# Side-chain replacements in a minibinder against a putative ABC transporter ATP-binding protein

The target was a putative bacterial ABC transporter ATP-binding protein.

Target sequence: MRSTQNEPIIVVEKATVRFGSNTVLQDVSFQVRKGEILVIVGESGCGKTTLLKVMIGLQKTTSGRVLFGGMDIMAAEERELNDFRQNIGVLFQSSALFSSMTIRENIALPLTEYTNLDAATIDLIVKMKLGMVNLAGYENHNPSELSGGMKKRAGIARAMALDPLVLFFDELSAGLDPITAVELDDLIIKTNEALGTTMVVVSHELQSICKIADRVIMLDKKSKGIIAEGTPEDLREKSTDPRVKSFFLRQAPENSNQDRSYVR

Starting binder sequence: LEGLSPKERRRVILKAIVKNIHKEHVESVEWQLEQVKKSGYYSKEDAKKFKKYVDVRKANSLFLLKAYEKSIDKL

Co-folded model of the target and the binder:
Amino acid sequence: MRSTQNEPIIVVEKATVRFGSNTVLQDVSFQVRKGEILVIVGESGCGKTTLLKVMIGLQKTTSGRVLFGGMDIMAAEERELNDFRQNIGVLFQSSALFSSMTIRENIALPLTEYTNLDAATIDLIVKMKLGMVNLAGYENHNPSELSGGMKKRAGIARAMALDPLVLFFDELSAGLDPITAVELDDLIIKTNEALGTTMVVVSHELQSICKIADRVIMLDKKSKGIIAEGTPEDLREKSTDPRVKSFFLRQAPENSNQDRSYVR
Amino acid sequence: LEGLSPKERRRVILKAIVKNIHKEHVESVEWQLEQVKKSGYYSKEDAKKFKKYVDVRKANSLFLLKAYEKSIDKL
Repeated sequence: MRSTQNEPIIVVEKATVRFGSNTVLQDVSFQVRKGEILVIVGESGCGKTTLLKVMIGLQKTTSGRVLFGGMDIMAAEERELNDFRQNIGVLFQSSALFSSMTIRENIALPLTEYTNLDAATIDLIVKMKLGMVNLAGYENHNPSELSGGMKKRAGIARAMALDPLVLFFDELSAGLDPITAVELDDLIIKTNEALGTTMVVVSHELQSICKIADRVIMLDKKSKGIIAEGTPEDLREKSTDPRVKSFFLRQAPENSNQDRSYVR
Repeated sequence: LEGLSPKERRRVILKAIVKNIHKEHVESVEWQLEQVKKSGYYSKEDAKKFKKYVDVRKANSLFLLKAYEKSIDKL
């Protein structure tokens, strides 16, 4: 159920973010189309996480707008933000499952926060979301009993609890072995294809980016804005910008005709 | 349509986009309910519970559509 490729669900217009005299993002403009997987890339400290926080309403812009379905979330009142939050799912890099709660309790949090559904209904929804992430039967486990990859899958189930319009993932594959990272990337693709869910992903993992992204935008720390936009293939093969080339070569396999000492 | 200012045209376009987004969201959760009913894995009682969830999501979608339309009117 992939949507029309030209229909925007998120529009970022001239977004600038300053902390005192320090400008982190300057004049950032782009769209996210309904049903696409957009990946935001760039070097450490380029403002990727700040941009993600802006898009989810956790960081106010100094200037500019962020439209979600036509609603400017930068100007939204708390009631409007509450409605917006019910239509997004988020998993931050540091976002851990709450260790004092079971997997069931973690996944139920959005349902208990935003609905008056009874416990039996919530338990059914949790069971269904766990099935979607291949964690059937783990409802009563604690987070400490799960591998890193399983914790990420449980976090995705929590993010999907309300069947949101958009999912936001920050460095989802970071710290996972290559096989586990591929399995998680496959889950992202399967979810997008089956449900048509729009996704915005912050990543620096080249193999994941090239596998999952319909489109990439690249932020640059010096210019504080977008320096490249396109498919992963186009950016890798057709970009003339040295910063773009350096990013895509940085994680290339080292077994061809290059010495690792040159990559530094 | 014709005779609208650029600002009025943008509002009409944005409202059409918002209506379509929420229409498709409702259709998605309704489709999920039909899969639950047809699967054979879920009992009739499970389907009733899932319908409560679907009704909540549909009501939220309608409420959000109205809130978004009011926000668009202020652009």

All structures and outcomes described here were computational predictions, untested by experiment.

## Binder Tyr53 and the surface around target Asp163

The complex formed by the target and the binder bearing R10F and Y53N was predicted to be far looser than with the starting design. In the binder's first helix, Arg10 had formed a salt bridge with target Glu13. In its second, Tyr53 had rested against target Leu111, Leu117 and Ile125 while hydrogen bonding to Asp163 and the Ala161 backbone. The variant could not be placed reliably, and either replacement may have been responsible.

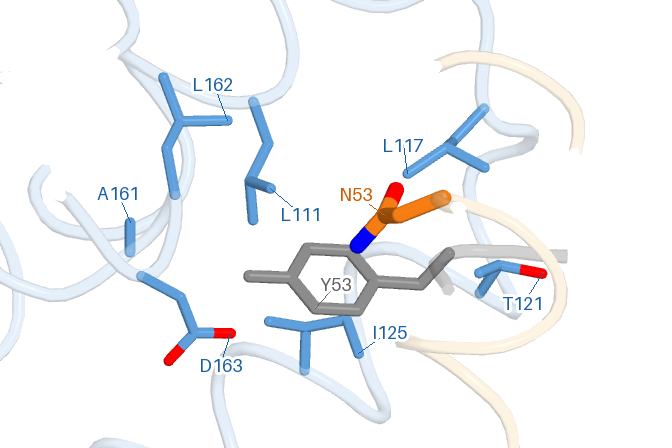
Y53N laid onto the earlier pose, with the old side chain gray, the new one orange and target residues, including Leu111, Ile125 and Asp163, blue. The close-ups each come from a single predicted structure, whose polar contacts are dashed; the text counts only contacts that most of the models share.

Where E24L and Y53F were made, computed affinity fell sharply. Leucine could not keep the salt bridge from Glu24, in the binder's first helix, to target Lys34, while phenylalanine retained the ring at position 53 but lacked its hydroxyl. Either polar loss could have mattered, but no dependable binding geometry emerged.

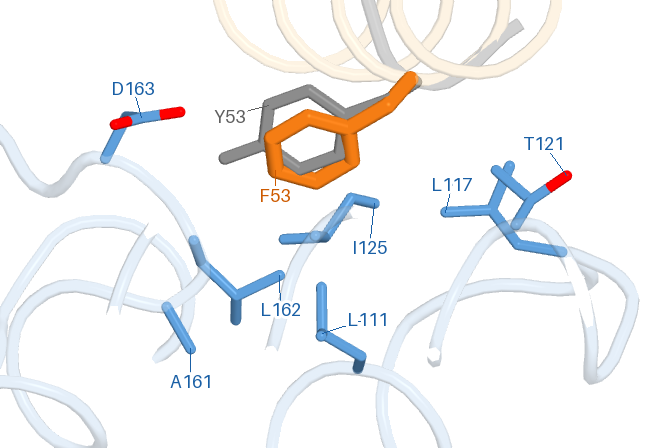
Y53F beside target Leu117, Ile125, Ala161 and Asp163.

Once Y53D was made alone, the modelled interaction was severely undermined, leaving the binder's position uncertain. Aspartate probably could not fill the space left by the ring, and would have brought negative charge near the target's hydrophobic side chains and acidic Asp163.

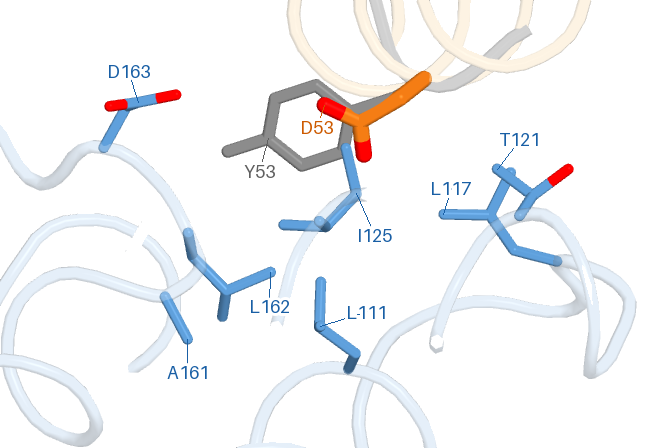
Y53D laid onto the earlier pose, among target Leu111, Leu117, Ile125 and Asp163.

## The connecting loop and flanking helices

When introduced together, Y42I and Y68R greatly impaired predicted binding. Tyr42, in the binder's loop, had lain against target Leu124 and Met128, and Tyr68, late in the second helix, against target Phe68, Gly69 and Met71. The new contacts were unresolved, but a smaller side chain at the former patch or a charge at the latter may have spoiled nonpolar packing.

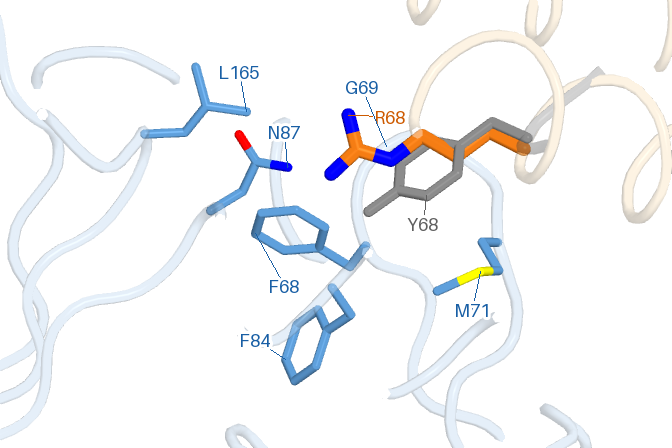
Y68R laid onto the earlier pose, near target Phe68, Gly69 and Met71.

With H22N, the binder was expected to grip the target far more loosely than the starting design did. His22, in the binder's first helix, had made no steady contact with the target, and the variant had no trustworthy placement, so the contacts did not explain this result.

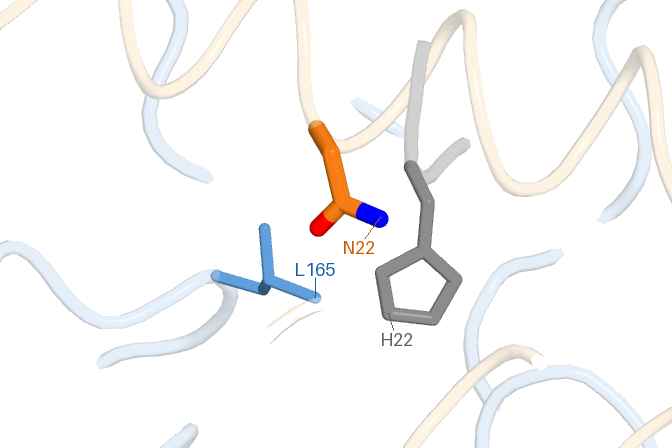
H22N with target Leu165.

The complex bearing K52H was predicted to be much looser than the starting complex. Lys52, in the binder's second helix, had formed a salt bridge with target Asp118. Histidine, shorter and mostly neutral, was unlikely to maintain that pairing, although its own contacts could not be established.

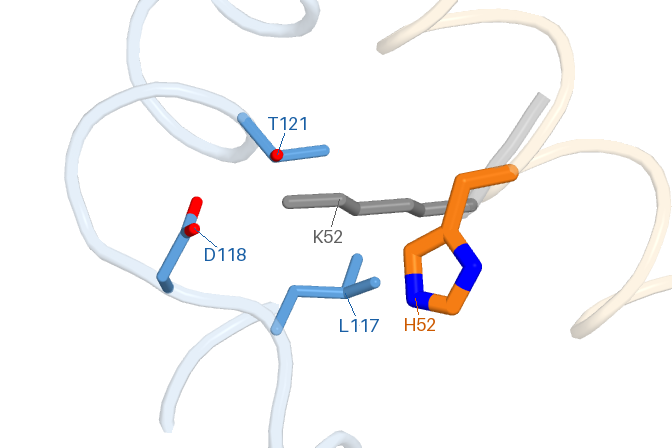
K52H near target Leu117, Asp118 and Thr121.

Where H25Y and Y53I were combined, modelled affinity dropped steeply, and the starting design remained the best so far. His25, in the binder's first helix, had touched target Leu165 and, like binder Tyr53, hydrogen bonded to the backbone of target Asp163. Added bulk at position 25 or loss of the ring and hydroxyl at 53 may have disrupted this arrangement; no reliable structure distinguished them.

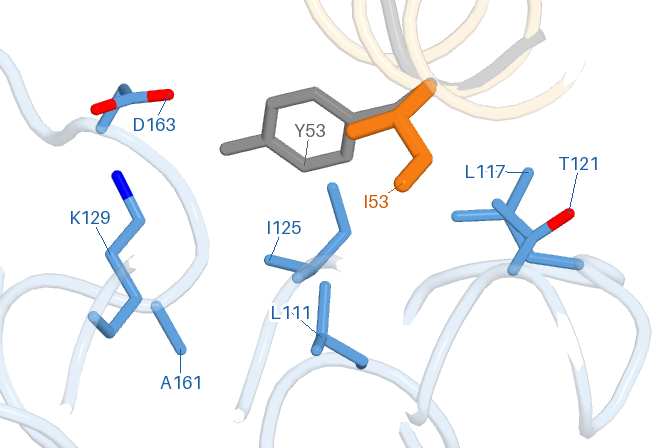
Y53I laid onto the earlier pose, among target Leu111, Ile125, Ala161 and Asp163.

## The surfaces around target Gln86 and Leu124

Once N60M was made, the predicted interaction was strengthened, giving a new best design so far. Asn60, in the binder's second helix, had hydrogen bonded to target Gln86. Methionine gave up that bond but stayed against Gln86 and reached target Leu162, suggesting a benefit from a longer nonpolar side chain in this background. Other contacts also shifted: binder Gln32 gained a hydrogen bond to target Asp163, for example, while binder Arg57 lost its packing against Leu162.

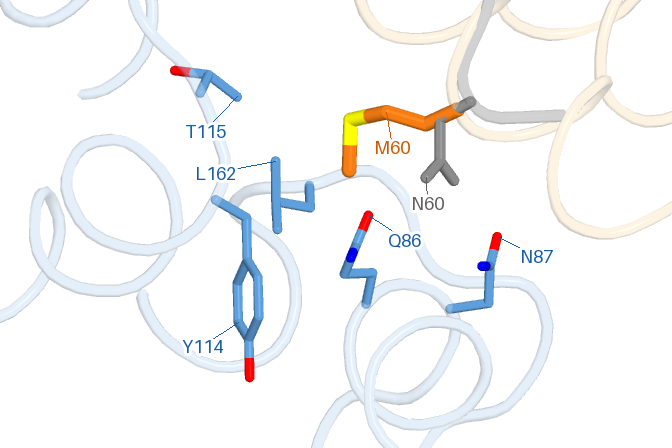
N60M near target Gln86, Asn87 and Leu162.

When added to the N60M design, V29Y and Y42F severely impaired computed binding, leaving no credible arrangement of the complex. Val29, in the binder's first helix, had sat against target Asp163, where tyrosine may have been too large. Phenylalanine in the loop could in principle still have covered target Leu124 and Met128, but the effect of removing the hydroxyl was not isolated.

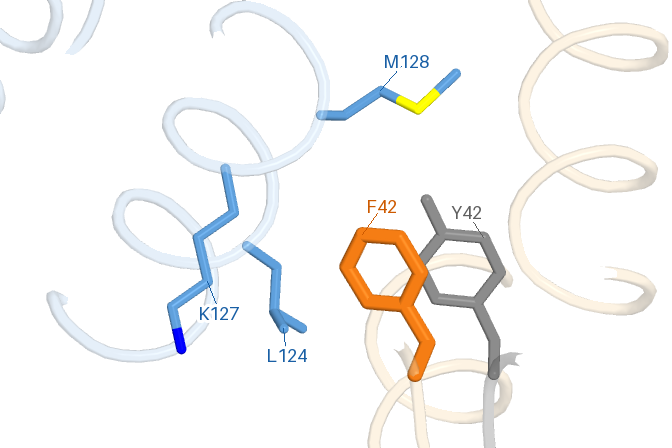
Y42F beside target Leu124, Lys127 and Met128.

With V18A and K49L, the binder was expected to grip more tightly than the N60M design, and both replacements were kept. Position 18, in the binder's first helix, only grazed target Gly69 before and after. In the second helix, Leu49 retained lysine's contacts with target Ala120 and Thr121 but not Leu124. Binder Tyr53 regained a hydrogen bond to the target's Ala161 backbone while losing its packing and side-chain bond with Asp163. Leucine may have suited its small, uncharged neighbours better, but the gain belonged to the pair of replacements.

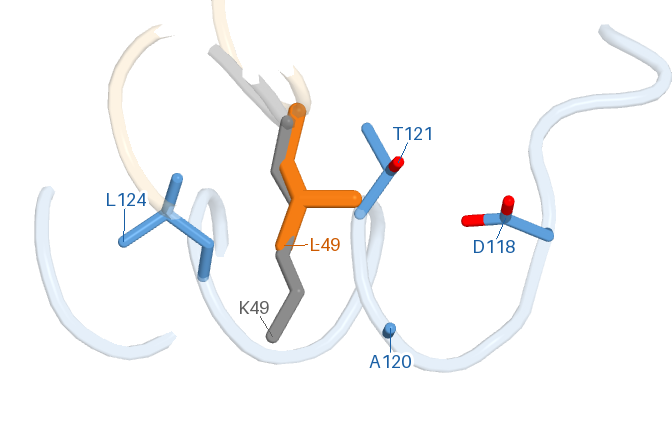
K49L near target Ala120, Thr121 and Leu124.

## The patches around target Met71, Asp83 and Glu7

The complex bearing F63S and Y68M was predicted to be tighter than with the best design so far, and both second-helix replacements were carried forward. Binder Phe63 had scarcely reached target Asp83, whereas serine hydrogen bonded to it. Binder Met68 kept tyrosine's contacts with target Phe68, Gly69 and Met71. A polar partner for the carboxylate, a more flexible hydrophobic fit, or both could have helped.

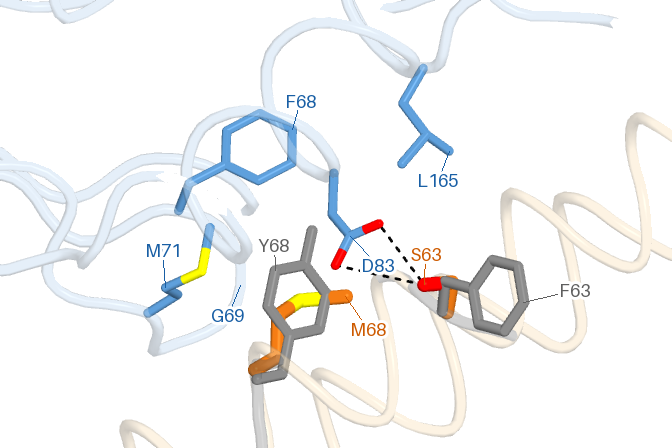
Y68M and F63S with target Phe68, Gly69, Met71 and Asp83.

Where W31Y and M60N were then made, computed affinity was roughly preserved, and neither was retained. Trp31, in the binder's first helix, had only brushed target Ala194 and Leu195, and tyrosine made no steady contact. Binder Asn60 lost methionine's contact with target Leu162 but hydrogen bonded to Gln86 and Asn87, perhaps compensating in this background.

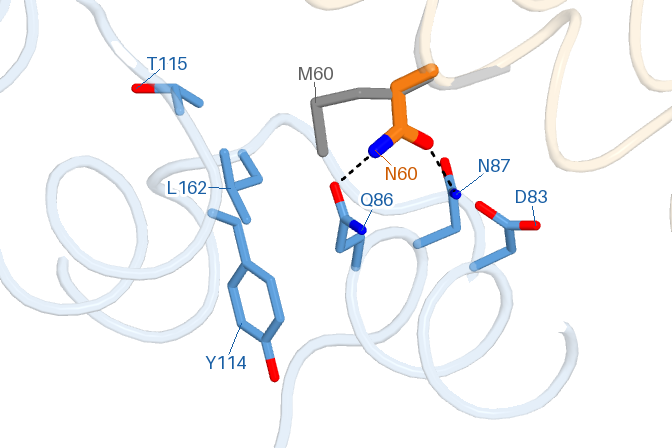
M60N beside target Gln86, Asn87 and Leu162.

Once N20K was made, the modelled interaction stayed much as in the best design so far, which was kept. This first-helix position exchanged a hydrogen bond to target Glu7 for packing and a salt bridge with the same residue, while binder Ile21 lost contact with target Lys34. The charge pair apparently offered little net advantage on this target loop.

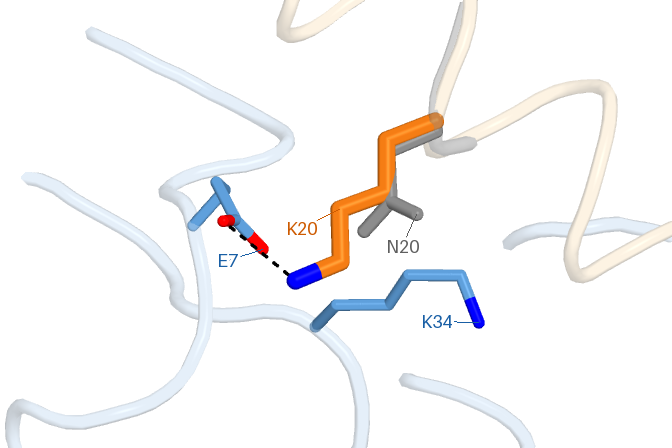
N20K with target Glu7 and Lys34.

When introduced together, L14Y and M60N had no appreciable effect on predicted binding and were not carried forward. Leu14, in the binder's first helix, had skimmed target Gly69 and Gly70, whereas tyrosine lay against Val11, Leu67 and Gly70. However, binder Ile17 lost contact with target Glu7, and binder Asn60 traded methionine's packing for a hydrogen bond to target Gln86. These changes may have cancelled, or each may have mattered little.

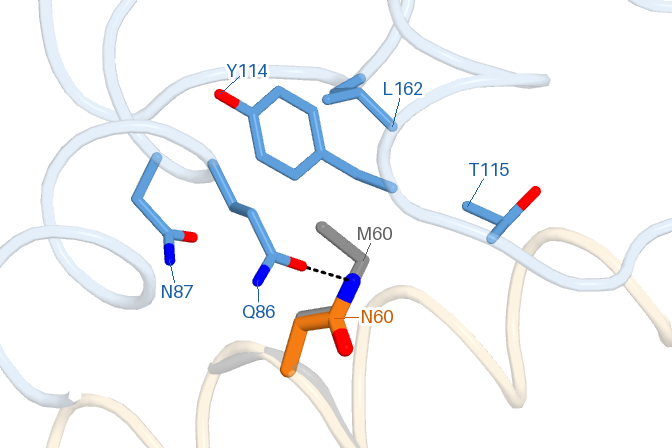
M60N near target Gln86, Thr115 and Leu162.

With S63Y, the binder was expected to grip about as tightly as the best design so far, so serine stayed. Tyrosine lost the hydrogen bond to target Asp83 and made only glancing contact there. Among other shifts, binder Leu64 gained contact with target Phe84, suggesting that the bond was either dispensable or offset by repacking.

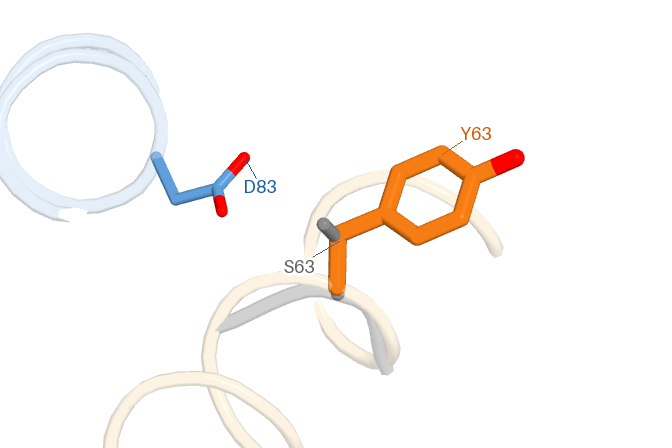
S63Y beside target Asp83.

## The interface as a whole

The best design overall carried V18A, K49L, N60M, F63S and Y68M, and was predicted to bind far better than the start, with a confidently modelled interface.

Its sequence was: LEGLSPKERRRVILKAIAKNIHKEHVESVEWQLEQVKKSGYYSKEDAKLFKKYVDVRKAMSLSLLKAMEKSIDKL

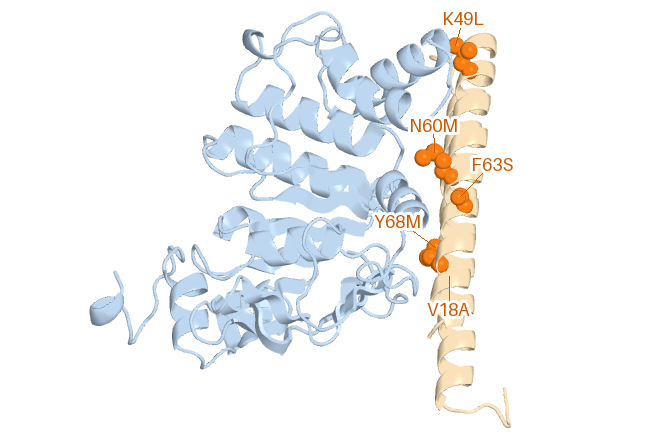
The whole final complex, with the target pale blue, the binder pale orange and side chains differing from the start as orange spheres.

The predictions favored hydrophobic packing along the binder's second helix, supported by polar contacts. Binder Tyr53 combined both, meeting target Leu111, Leu117 and Ile125 while bonding to the Ala161 and Asp163 backbones. Binder Tyr42 and Phe50 covered the patch around target Met128, and binder Lys52 supplied a positive partner for target Asp118. The preferred combination also placed leucine at binder position 49 and methionine at 60 and 68, although 49 and 68 were never varied alone, and asparagine at 60 was tolerated in later pairings. Position 20 accepted asparagine or lysine, and position 63 serine or tyrosine.

The clearest binder replacements to avoid were Y53D, K52H and, for reasons unexplained, H22N. With less certainty, since they came in pairs, the predictions also disfavored other replacements of Tyr53, changes to Tyr42, bulkier residues at 25 and 29, arginine at 68, and removal of the salt bridges made by binder Arg10 and Glu24.